# A minibinder for the UPF0102 protein KF813_12385

The target, UPF0102 protein KF813_12385 from a Trueperaceae bacterium: MGGRHEDRSRPELRQAPRSHWAERVARDYLERRGWRTLATNYRLRGGEIDLVMQTPAGEQPGEQPGDQESTVVFVEVKQRASHAHGHAAEAISRRKLTKIRLAANHYLAFKLRNADARSRIDAVLVSGTETEHAVTHLEAVG

The starting design, a 66-residue minibinder: MSKKFEELKAKGEKEFNAQLIPVFDENGEEVGDPDDITDEEYARISAVIANFNRQMAELKAAEAAQ

Predicted structure:
Amino acid sequence: MGGRHEDRSRPELRQAPRSHWAERVARDYLERRGWRTLATNYRLRGGEIDLVMQTPAGEQPGEQPGDQESTVVFVEVKQRASHAHGHAAEAISRRKLTKIRLAANHYLAFKLRNADARSRIDAVLVSGTETEHAVTHLEAVG
Amino acid sequence: MSKKFEELKAKGEKEFNAQLIPVFDENGEEVGDPDDITDEEYARISAVIANFNRQMAELKAAEAAQ
């Protein structure tokens, strides 16, 4: 476990810490819907993405019958104490979107094997506790 | 994907990483906020990615023409 301790000391916490259980809840929610996890906590200087997911082919919002291509979805997980109150609680700040876009562009350019993949940015809002929670999935927020 | 595409990706990522070299002060602490790049840094990084994407598109077009 030598280098793994050093990996645990890496600053995936370059921003305010999140509860790891909220990220697990969001990932499980999407995987139960057939999404595949490509990466978690994808980070570089100036950018970060909580989850990089791949949708099943033909199940994207606004896709027509017959579309066969899956989409790579960059997911921001937001944790809230309650499922409350309006569009402001659902918004991703412009600065945060810039960070997500930088990391997404890096992932698409250098890490993804299919250079022509469709992509988008979603948010998943998690409220409540690890054992009793609500999930709201907001598509195409960026 | 051919070996040419893989080599181009590796070169492009190396060039990208070179734009993110941290600067350290006399105490060994990183200067600036590692979580928040400057507008100039963002512009340089964006240009590297745009150039790489252009090179990939050119290689793809060249391979398709054979």
């Amino acid at each position: 476990m030598g280098g793994r301790h050093e990996d645990r000391s890496r600053p995936e916490l370059r921003q305010a810490p999140r509860s790891h259980w909220a990220e697990r809840v969001a990932r499980d929610y999407l995987e139960r819907r057939g999404w595949r996890t490509l990466a978690t906590n994808y980070r570089l200087r100036g950018g970060e993405i909580d989850l990089v997911m791949q949708t099943p082919a033909g199940e994207q919002p606004g896709e027509q019958p017959g579309d066969q291509e899956s989409t790579v979805v960059f997911v921001e997980v937001k944790q809230r104490a309650s499922h409350a109150h309006g569009h402001a609680a659902e918004a991703i700040s412009r600065r945060k979107l810039t960070k997500i876009r930088l990391a997404a562009n890096h992932y698409l350019a250098f890490k993804l094997r299919n250079a022509d993949a469709r992509s988008r940015i979603d948010a998943v809002l998690v409220s409540g506790t690890e054992t009793e929670h609500a999930v709201t999935h907001l598509e195409a927020v960026g | 994907m051919s070996k040419k595409f893989e080599e181009l990706k590796a070169k492009g990522e190396k060039e990208f990483n070179a734009q993110l070299i941290p600067v350290f002060d006399e105490n060994g602490e990183e200067v600036g906020d590692p979580d928040d790049i400057t507008d100039e840094e963002y512009a340089r990084i964006s240009a590297v990615i745009a150039n790489f994407n252009r090179q990939m598109a050119e290689l793809k077009a060249a391979e398709a023409a054979q």

The site on the target combines a helical face, bearing Leu102, His106, Ala109 and Phe110, with Leu44 on a strand and Arg45 and Gly46 in the loop that follows. Basic residues, including Arg95 and Lys111, lie alongside. The binder presents Phe16 from its first helix, Tyr42, Ile45, Ile49 and Phe52 from its second, and a long acidic loop between them.

Every structure, contact and outcome here reflects how a computational model sees the interface, and none comes from an experiment. Each round makes substitutions in the incumbent, the best binder so far, and is judged against it.

## The loop and the first helix

Round 1 makes Ile21Gly in the binder's loop, where the isoleucine has no lasting contact with the target. The substitution is expected to enhance affinity, and the variant becomes the incumbent. Glycine finds no steady partner either, so contacts do not explain the gain; its backbone freedom may help the loop settle.

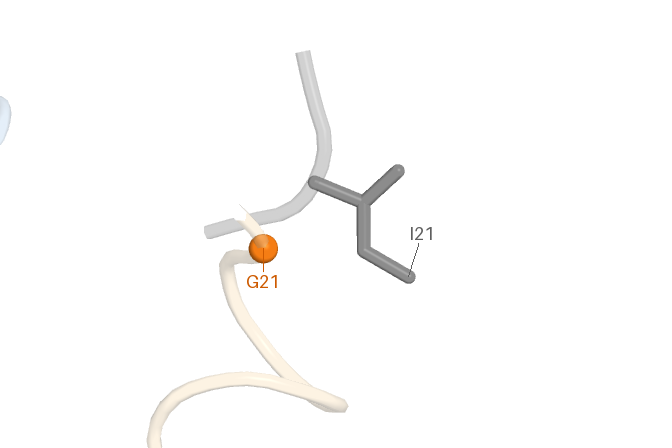
Ile21Gly, with the old side chain gray and the new residue orange; target residues, blue in the close-ups, are too distant to appear here. The close-ups each come from a single predicted structure, whose polar contacts are dashed; only those that persist from model to model count as bonds in the text.

Round 2 tries Phe16His in the first helix, where the phenyl ring rests against the target's Leu44, His106 and Phe110. Affinity is expected to fall sharply, and the incumbent stands. No reliable pose emerges. Histidine is also aromatic, but probably too small and polar for this largely hydrophobic patch.

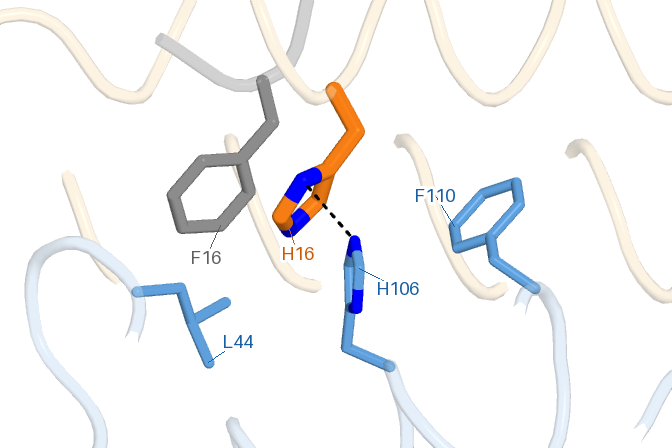
Phe16His beside the target's Leu44, His106 and Phe110.

Round 3 replaces the same ring through Phe16Asp. This is expected to reduce affinity greatly and is dropped. Again the binder cannot be placed with confidence. A short carboxylate would presumably leave the patch uncovered and pay heavily to shed its water.

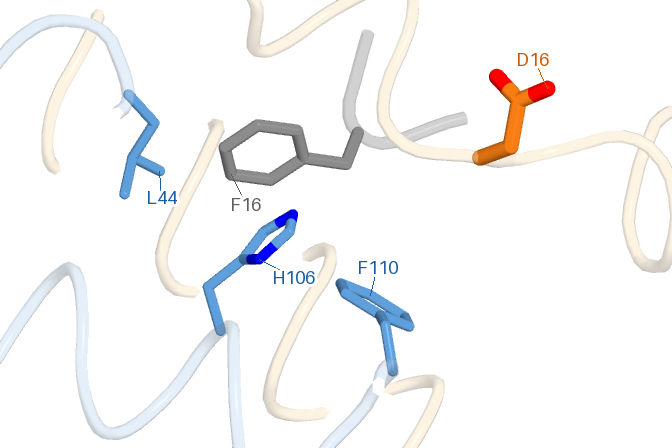
Phe16Asp, laid onto the earlier pose, with the target's Leu44, His106 and Phe110.

Round 4 pairs Glu13Arg in the first helix with Glu41Gly in the second. Glu13 lies against the target's Phe110 and forms a salt bridge with its Lys111, while Glu41 bridges to its Arg45. The pair is expected to reduce affinity and is set aside. The pose is uncertain. Repulsion between the new arginine and target Lys111, or a helix weakened by glycine, could be responsible.

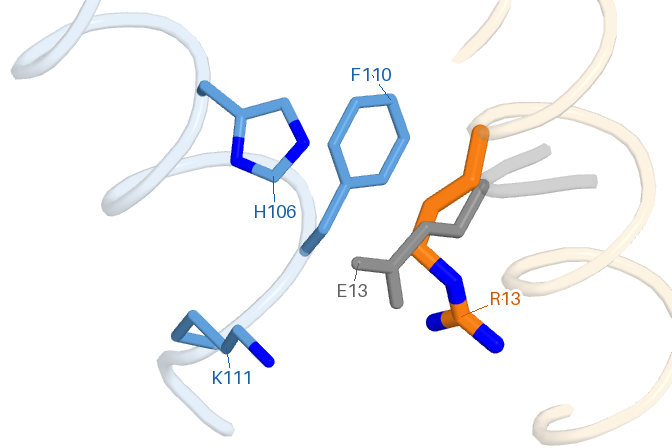
Glu13Arg near the target's His106, Phe110 and Lys111.

Round 5 combines Leu20Met and Met56Tyr. The loop leucine leans on the target's Arg45, and the methionine, in the second helix, has no regular partner. Enhanced affinity is predicted, and both substitutions are kept. Met20 retains the packing and adds a backbone hydrogen bond to that arginine, while Tyr56 reaches the target's Ala115. Either addition might account for the gain.

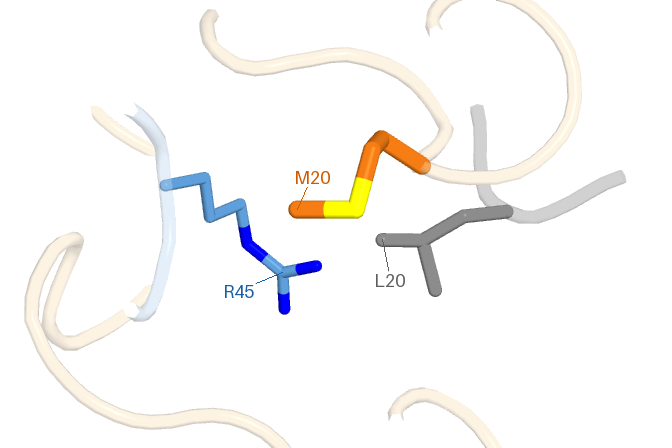
Leu20Met beside the target's Arg45.

Round 6 introduces Lys9Tyr and Pro34Asp. From the first helix, Lys9 hydrogen-bonds to the backbone of target Leu112; in the loop, Pro34 makes a backbone-to-backbone hydrogen bond with target Gly46. Together they are expected to reduce affinity, so neither is retained. The binder shifts: Tyr9 meets the target's Ala109, Arg113 and Ala115, binder Val23 and Tyr56 gain contacts, and binder Glu13 loses its salt bridge. Asp34 makes a backbone hydrogen bond to target Lys99 but sits near target Glu48, a repulsion that may outweigh the additions.

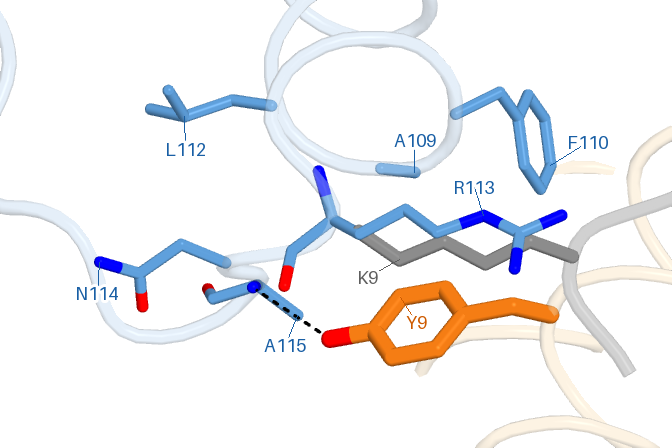
Lys9Tyr with the target's Ala109, Phe110 and Leu112 through Ala115.

Round 7 makes Gly12Leu, at a first-helix position that just grazes the target's Phe110. A large reduction in affinity is expected, and glycine stays. The variant has no dependable pose. A plausible reading is that a side chain here keeps the helix from approaching the target's ring closely.

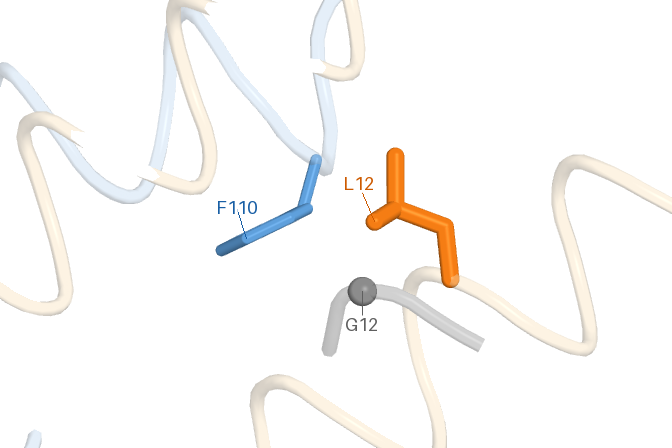
Gly12Leu, laid onto the earlier pose, beside the target's Phe110.

## The target's helical face and the loop beyond it

Round 8 tests Ser46Phe in the second helix, where serine makes no persistent contact. The change is expected to enhance affinity and passes into the incumbent. The new ring lies across the target's Thr98, Arg101 and Leu102, and binder Lys9 and Tyr42 gain hydrogen bonds to the target backbone at Ala109 and Gly46, respectively. A hydrophobic side chain probably covers surface that serine cannot reach.

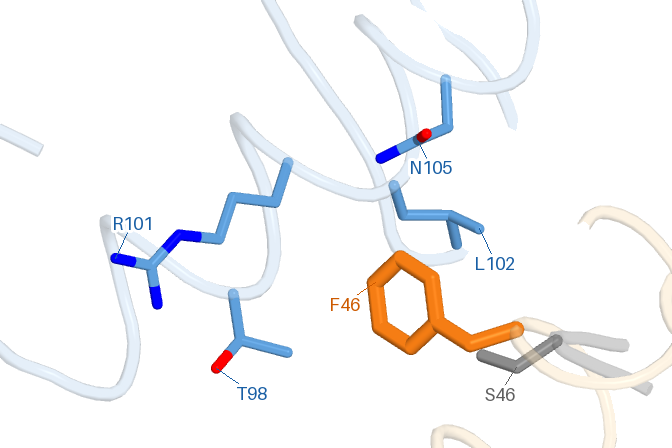
Ser46Phe with the target's Thr98, Arg101, Leu102 and Asn105.

Round 9 joins Gly12Ser to Asp33Tyr. The glycine brushes the target's Phe110, and the loop aspartate brushes its Arg45. Predicted affinity is greatly reduced, leaving the incumbent in place. Both new side chains pack against those same partners, but binder Lys9 loses its bond to target Ala109. Crowding at position 12 would agree with the leucine result, although removing a negative charge near the arginine may also matter.

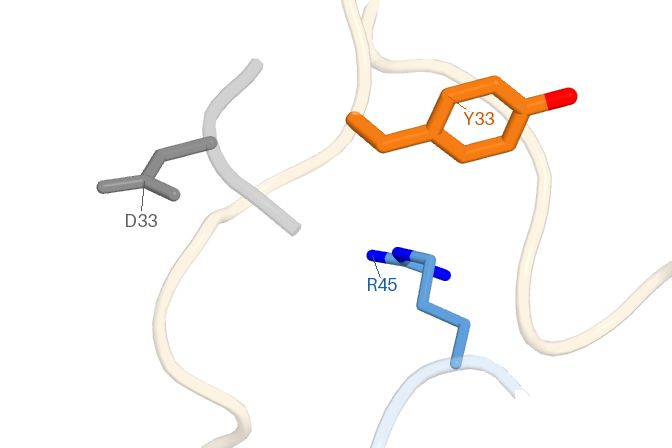
Asp33Tyr beside the target's Arg45, with the old binder laid onto the new pose.

Round 10 makes Lys9Phe, replacing an amine that hydrogen-bonds to the target backbone at Ala109 and Leu112. Affinity is expected to stay about the same, and lysine is kept. Phe9 rests on target Arg113. Binder Tyr56 trades its hydrogen bond with target Ala115 for contact with target Asn114, and binder Phe52 also leaves that alanine. The new contacts seem to offset the lost ones.

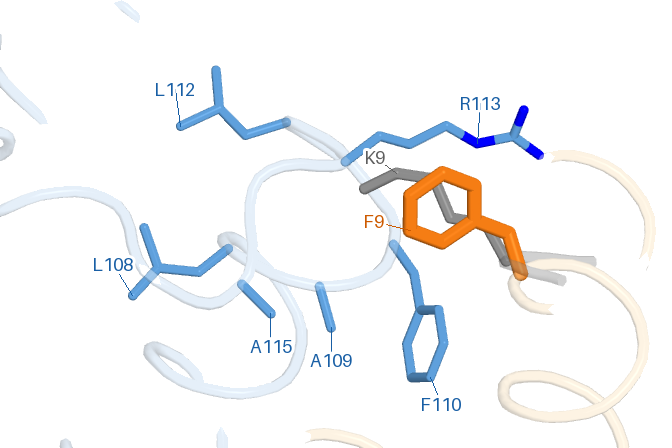
Lys9Phe among the target's Ala109, Leu112, Arg113 and Ala115.

Round 11 repeats Lys9Phe at that hydrogen-bonding position and adds Lys11Arg, where the first helix has no steady partner. Little change in affinity is predicted, and the incumbent remains. Phe9 again meets target Arg113, which now forms a salt bridge with binder Glu6. The bridge from binder Glu13 to target Lys111 disappears, as do contacts with target Ala115, and Arg11 stays unengaged. These interactions appear to be exchangeable.

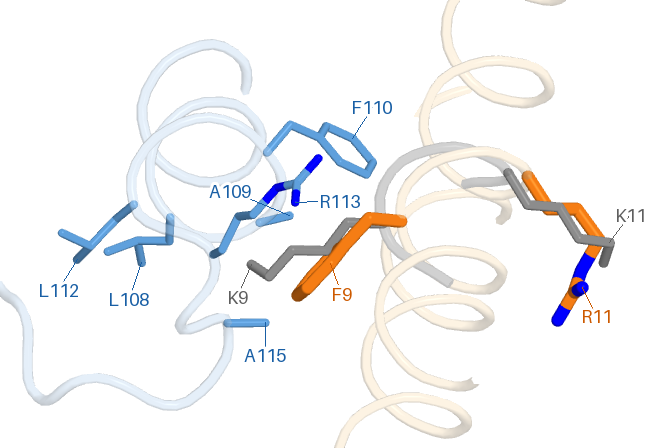
Lys9Phe and Lys11Arg with the target's Ala109, Leu112, Arg113 and Ala115.

Round 12 alters the second helix with Tyr42Arg and Ile45Leu. The tyrosine touches the target's Gly46, Thr98 and Leu102 and hydrogen-bonds to the Gly46 backbone; the isoleucine also touches Leu102. The pair is expected to enhance affinity, and both are carried forward. Leu45 keeps the isoleucine's contact, whereas Arg42 packs only against target Thr98 and lies near the like-charged target Arg95. The contacts do not explain the gain, and neither substitution can be credited alone.

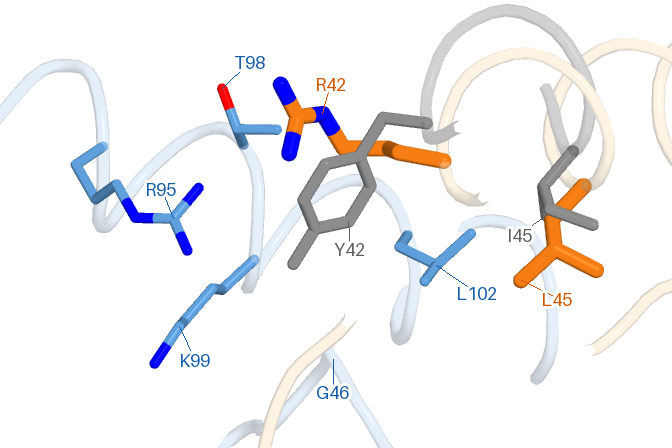
Tyr42Arg and Ile45Leu with the target's Gly46, Arg95, Thr98, Lys99 and Leu102.

Round 13 reverses a charge with Lys60Glu, where the second helix forms a salt bridge to the target's Asp116. Expected affinity is essentially unchanged, and lysine remains. Glu60 now faces a like charge, and some contacts with target Ala109 and Ala115 lapse. Water may screen this charge pair enough that it contributes little.

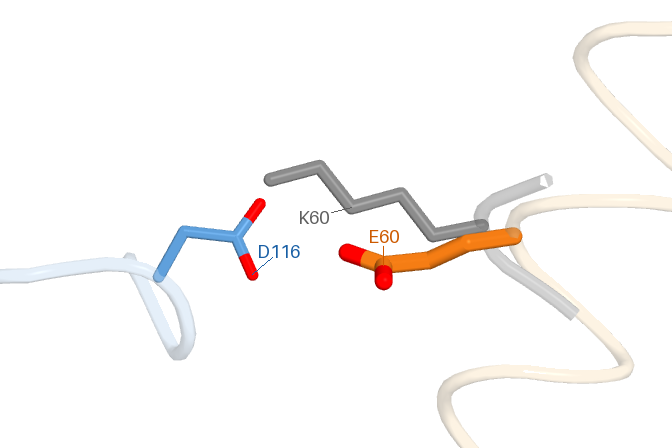
Lys60Glu beside the target's Asp116.

## The surfaces around target Arg45 and Phe110

Round 14 brings together Ile37Leu and Phe46Leu. The loop isoleucine sits against the target's Arg45 and Gly46, and the ring now covers its Arg101, Leu102 and Asn105. The substitutions are expected to leave affinity much as it is, and are not adopted. Leu37 keeps the same partners, Leu46 holds only target Leu102, and several contacts elsewhere fade. Hydrophobic cover of that leucine may matter more than an aromatic ring.

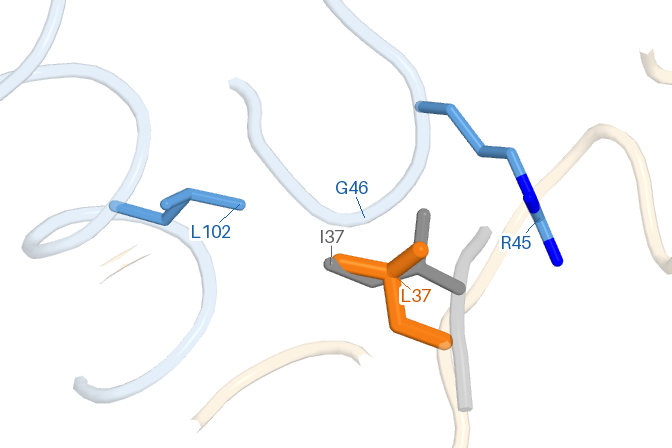
Ile37Leu with the target's Arg45, Gly46 and Leu102, the old binder laid onto the new pose.

Round 15 combines Lys9Met with Gly32Pro. The lysine bonds to the target backbone at Ala109 and Leu112, and the loop glycine skims target Arg45. A steep reduction in affinity is predicted, and both are discarded. Met9 packs against target Arg113, and Pro32 has no stable contact. Some packing is gained elsewhere, while polar links to target Lys111 and Ala115 are lost. Since position 9 tolerates phenylalanine, proline's restraint on the loop is the likelier cause, though it is not tested alone.

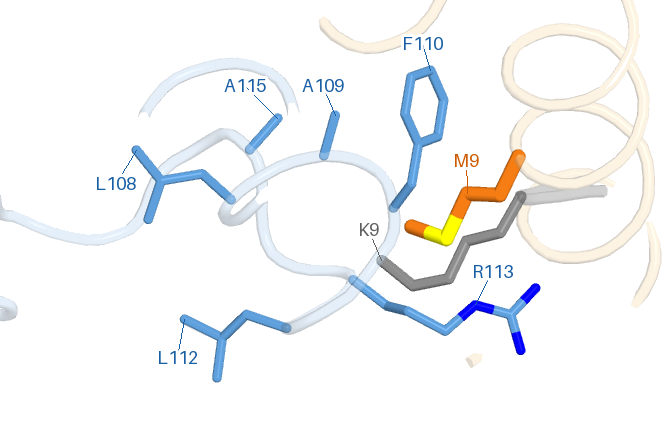
Lys9Met among the target's Ala109, Leu112, Arg113 and Ala115.

Round 16 makes Asp35Ser, at a loop residue in only glancing contact with the target's Arg45 and Gly46. This is expected to reduce affinity, so aspartate stays. Serine touches those residues and target Lys99 just as lightly. Direct contacts reveal little, but the acid may supply longer-range attraction to this basic region.

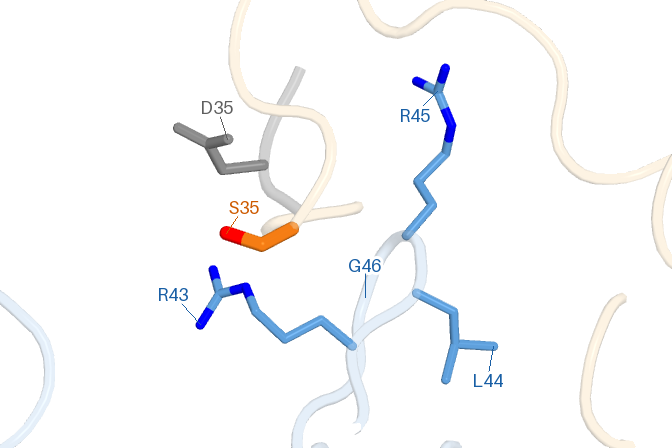
Asp35Ser near the target's Arg43, Leu44, Arg45 and Gly46.

Round 17 pairs Phe16Leu with Pro34Lys. The ring by now lies among the target's Leu44, Leu102, His106 and Phe110, while the proline scarcely reaches its Arg45. The variant is expected to have much lower affinity and is rejected. In a shifted pose, Leu16 retains only target Phe110, Lys34 rests on target Arg45, and binder Lys9 and Glu13 lose their polar bonds. An underfilled patch would fit the other results at position 16, though the added positive charge may contribute.

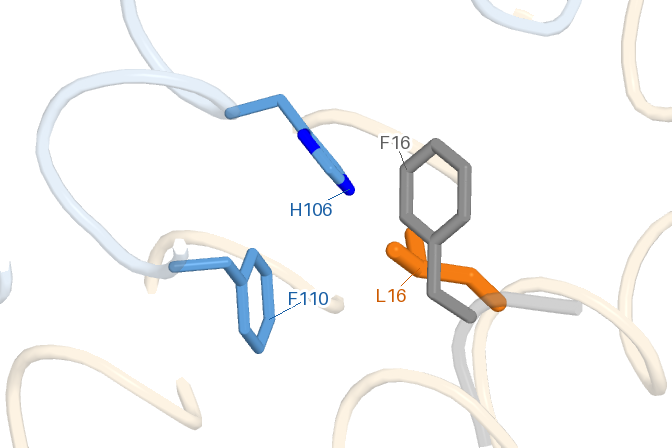
Phe16Leu with the target's His106 and Phe110, the old binder laid onto the new pose.

Round 18 tries Glu41Thr, replacing the second-helix acid that bridges to the target's Arg45. No appreciable change in affinity is expected, and the incumbent holds. Threonine has no steady partner, but binder Asp35 gains a backbone hydrogen bond with target Gly46. The salt bridge therefore seems dispensable or readily compensated.

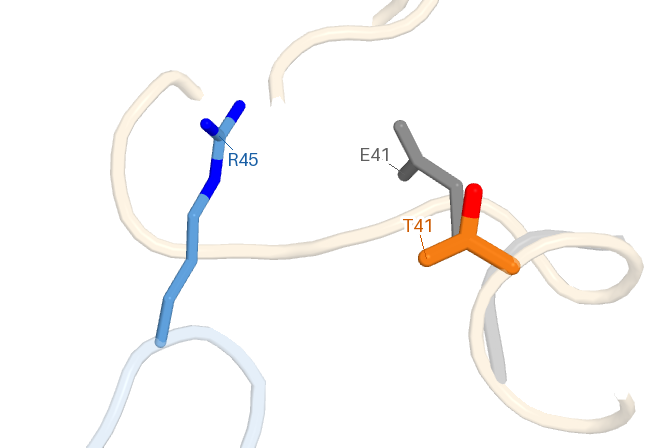
Glu41Thr beside the target's Arg45.

## The interface as a whole

The best design carries Leu20Met, Ile21Gly, Tyr42Arg, Ile45Leu, Ser46Phe and Met56Tyr, which together are expected to enhance affinity greatly over the start.

Its sequence: MSKKFEELKAKGEKEFNAQMGPVFDENGEEVGDPDDITDEERARLFAVIANFNRQYAELKAAEAAQ

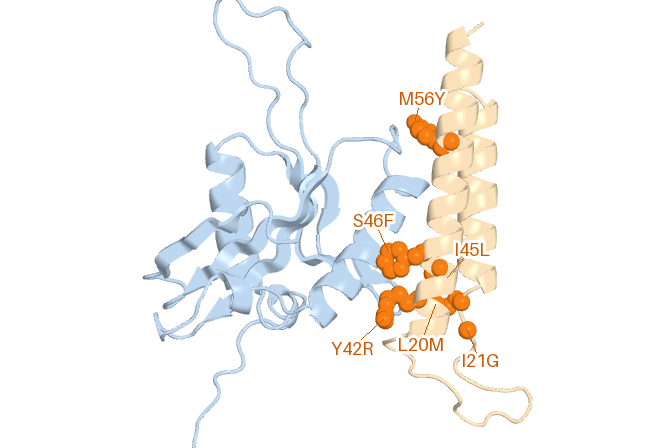
The final complex, with the target pale blue, the binder pale orange and side chains that differ from the start as orange spheres.

The predictions favor a binder that covers the target's helical face with hydrophobic side chains. Binder Phe16, set against the target's Leu44, Leu102, His106 and Phe110, is the clearest anchor. The second helix extends this cover through Leu45, Ile49, Phe52 and Tyr56, and benefits from a sizeable nonpolar residue at position 46. Around the target's Arg45, Arg95 and Lys99, the predictions favor a pliable, acidic binder loop that keeps Gly21, Asp35 and probably Gly32, with Asp36 supplying salt bridges.

They disfavor smaller or polar replacements for binder Phe16, added bulk at Gly12 and loss of the acid at position 35. Arginine at 13, proline at 32, tyrosine at 33 and charged residues at 34 are suspect, but only from paired substitutions. The polar contacts of binder Lys9, Glu41 and Lys60 allow more freedom, since each can be given up with little change in predicted affinity.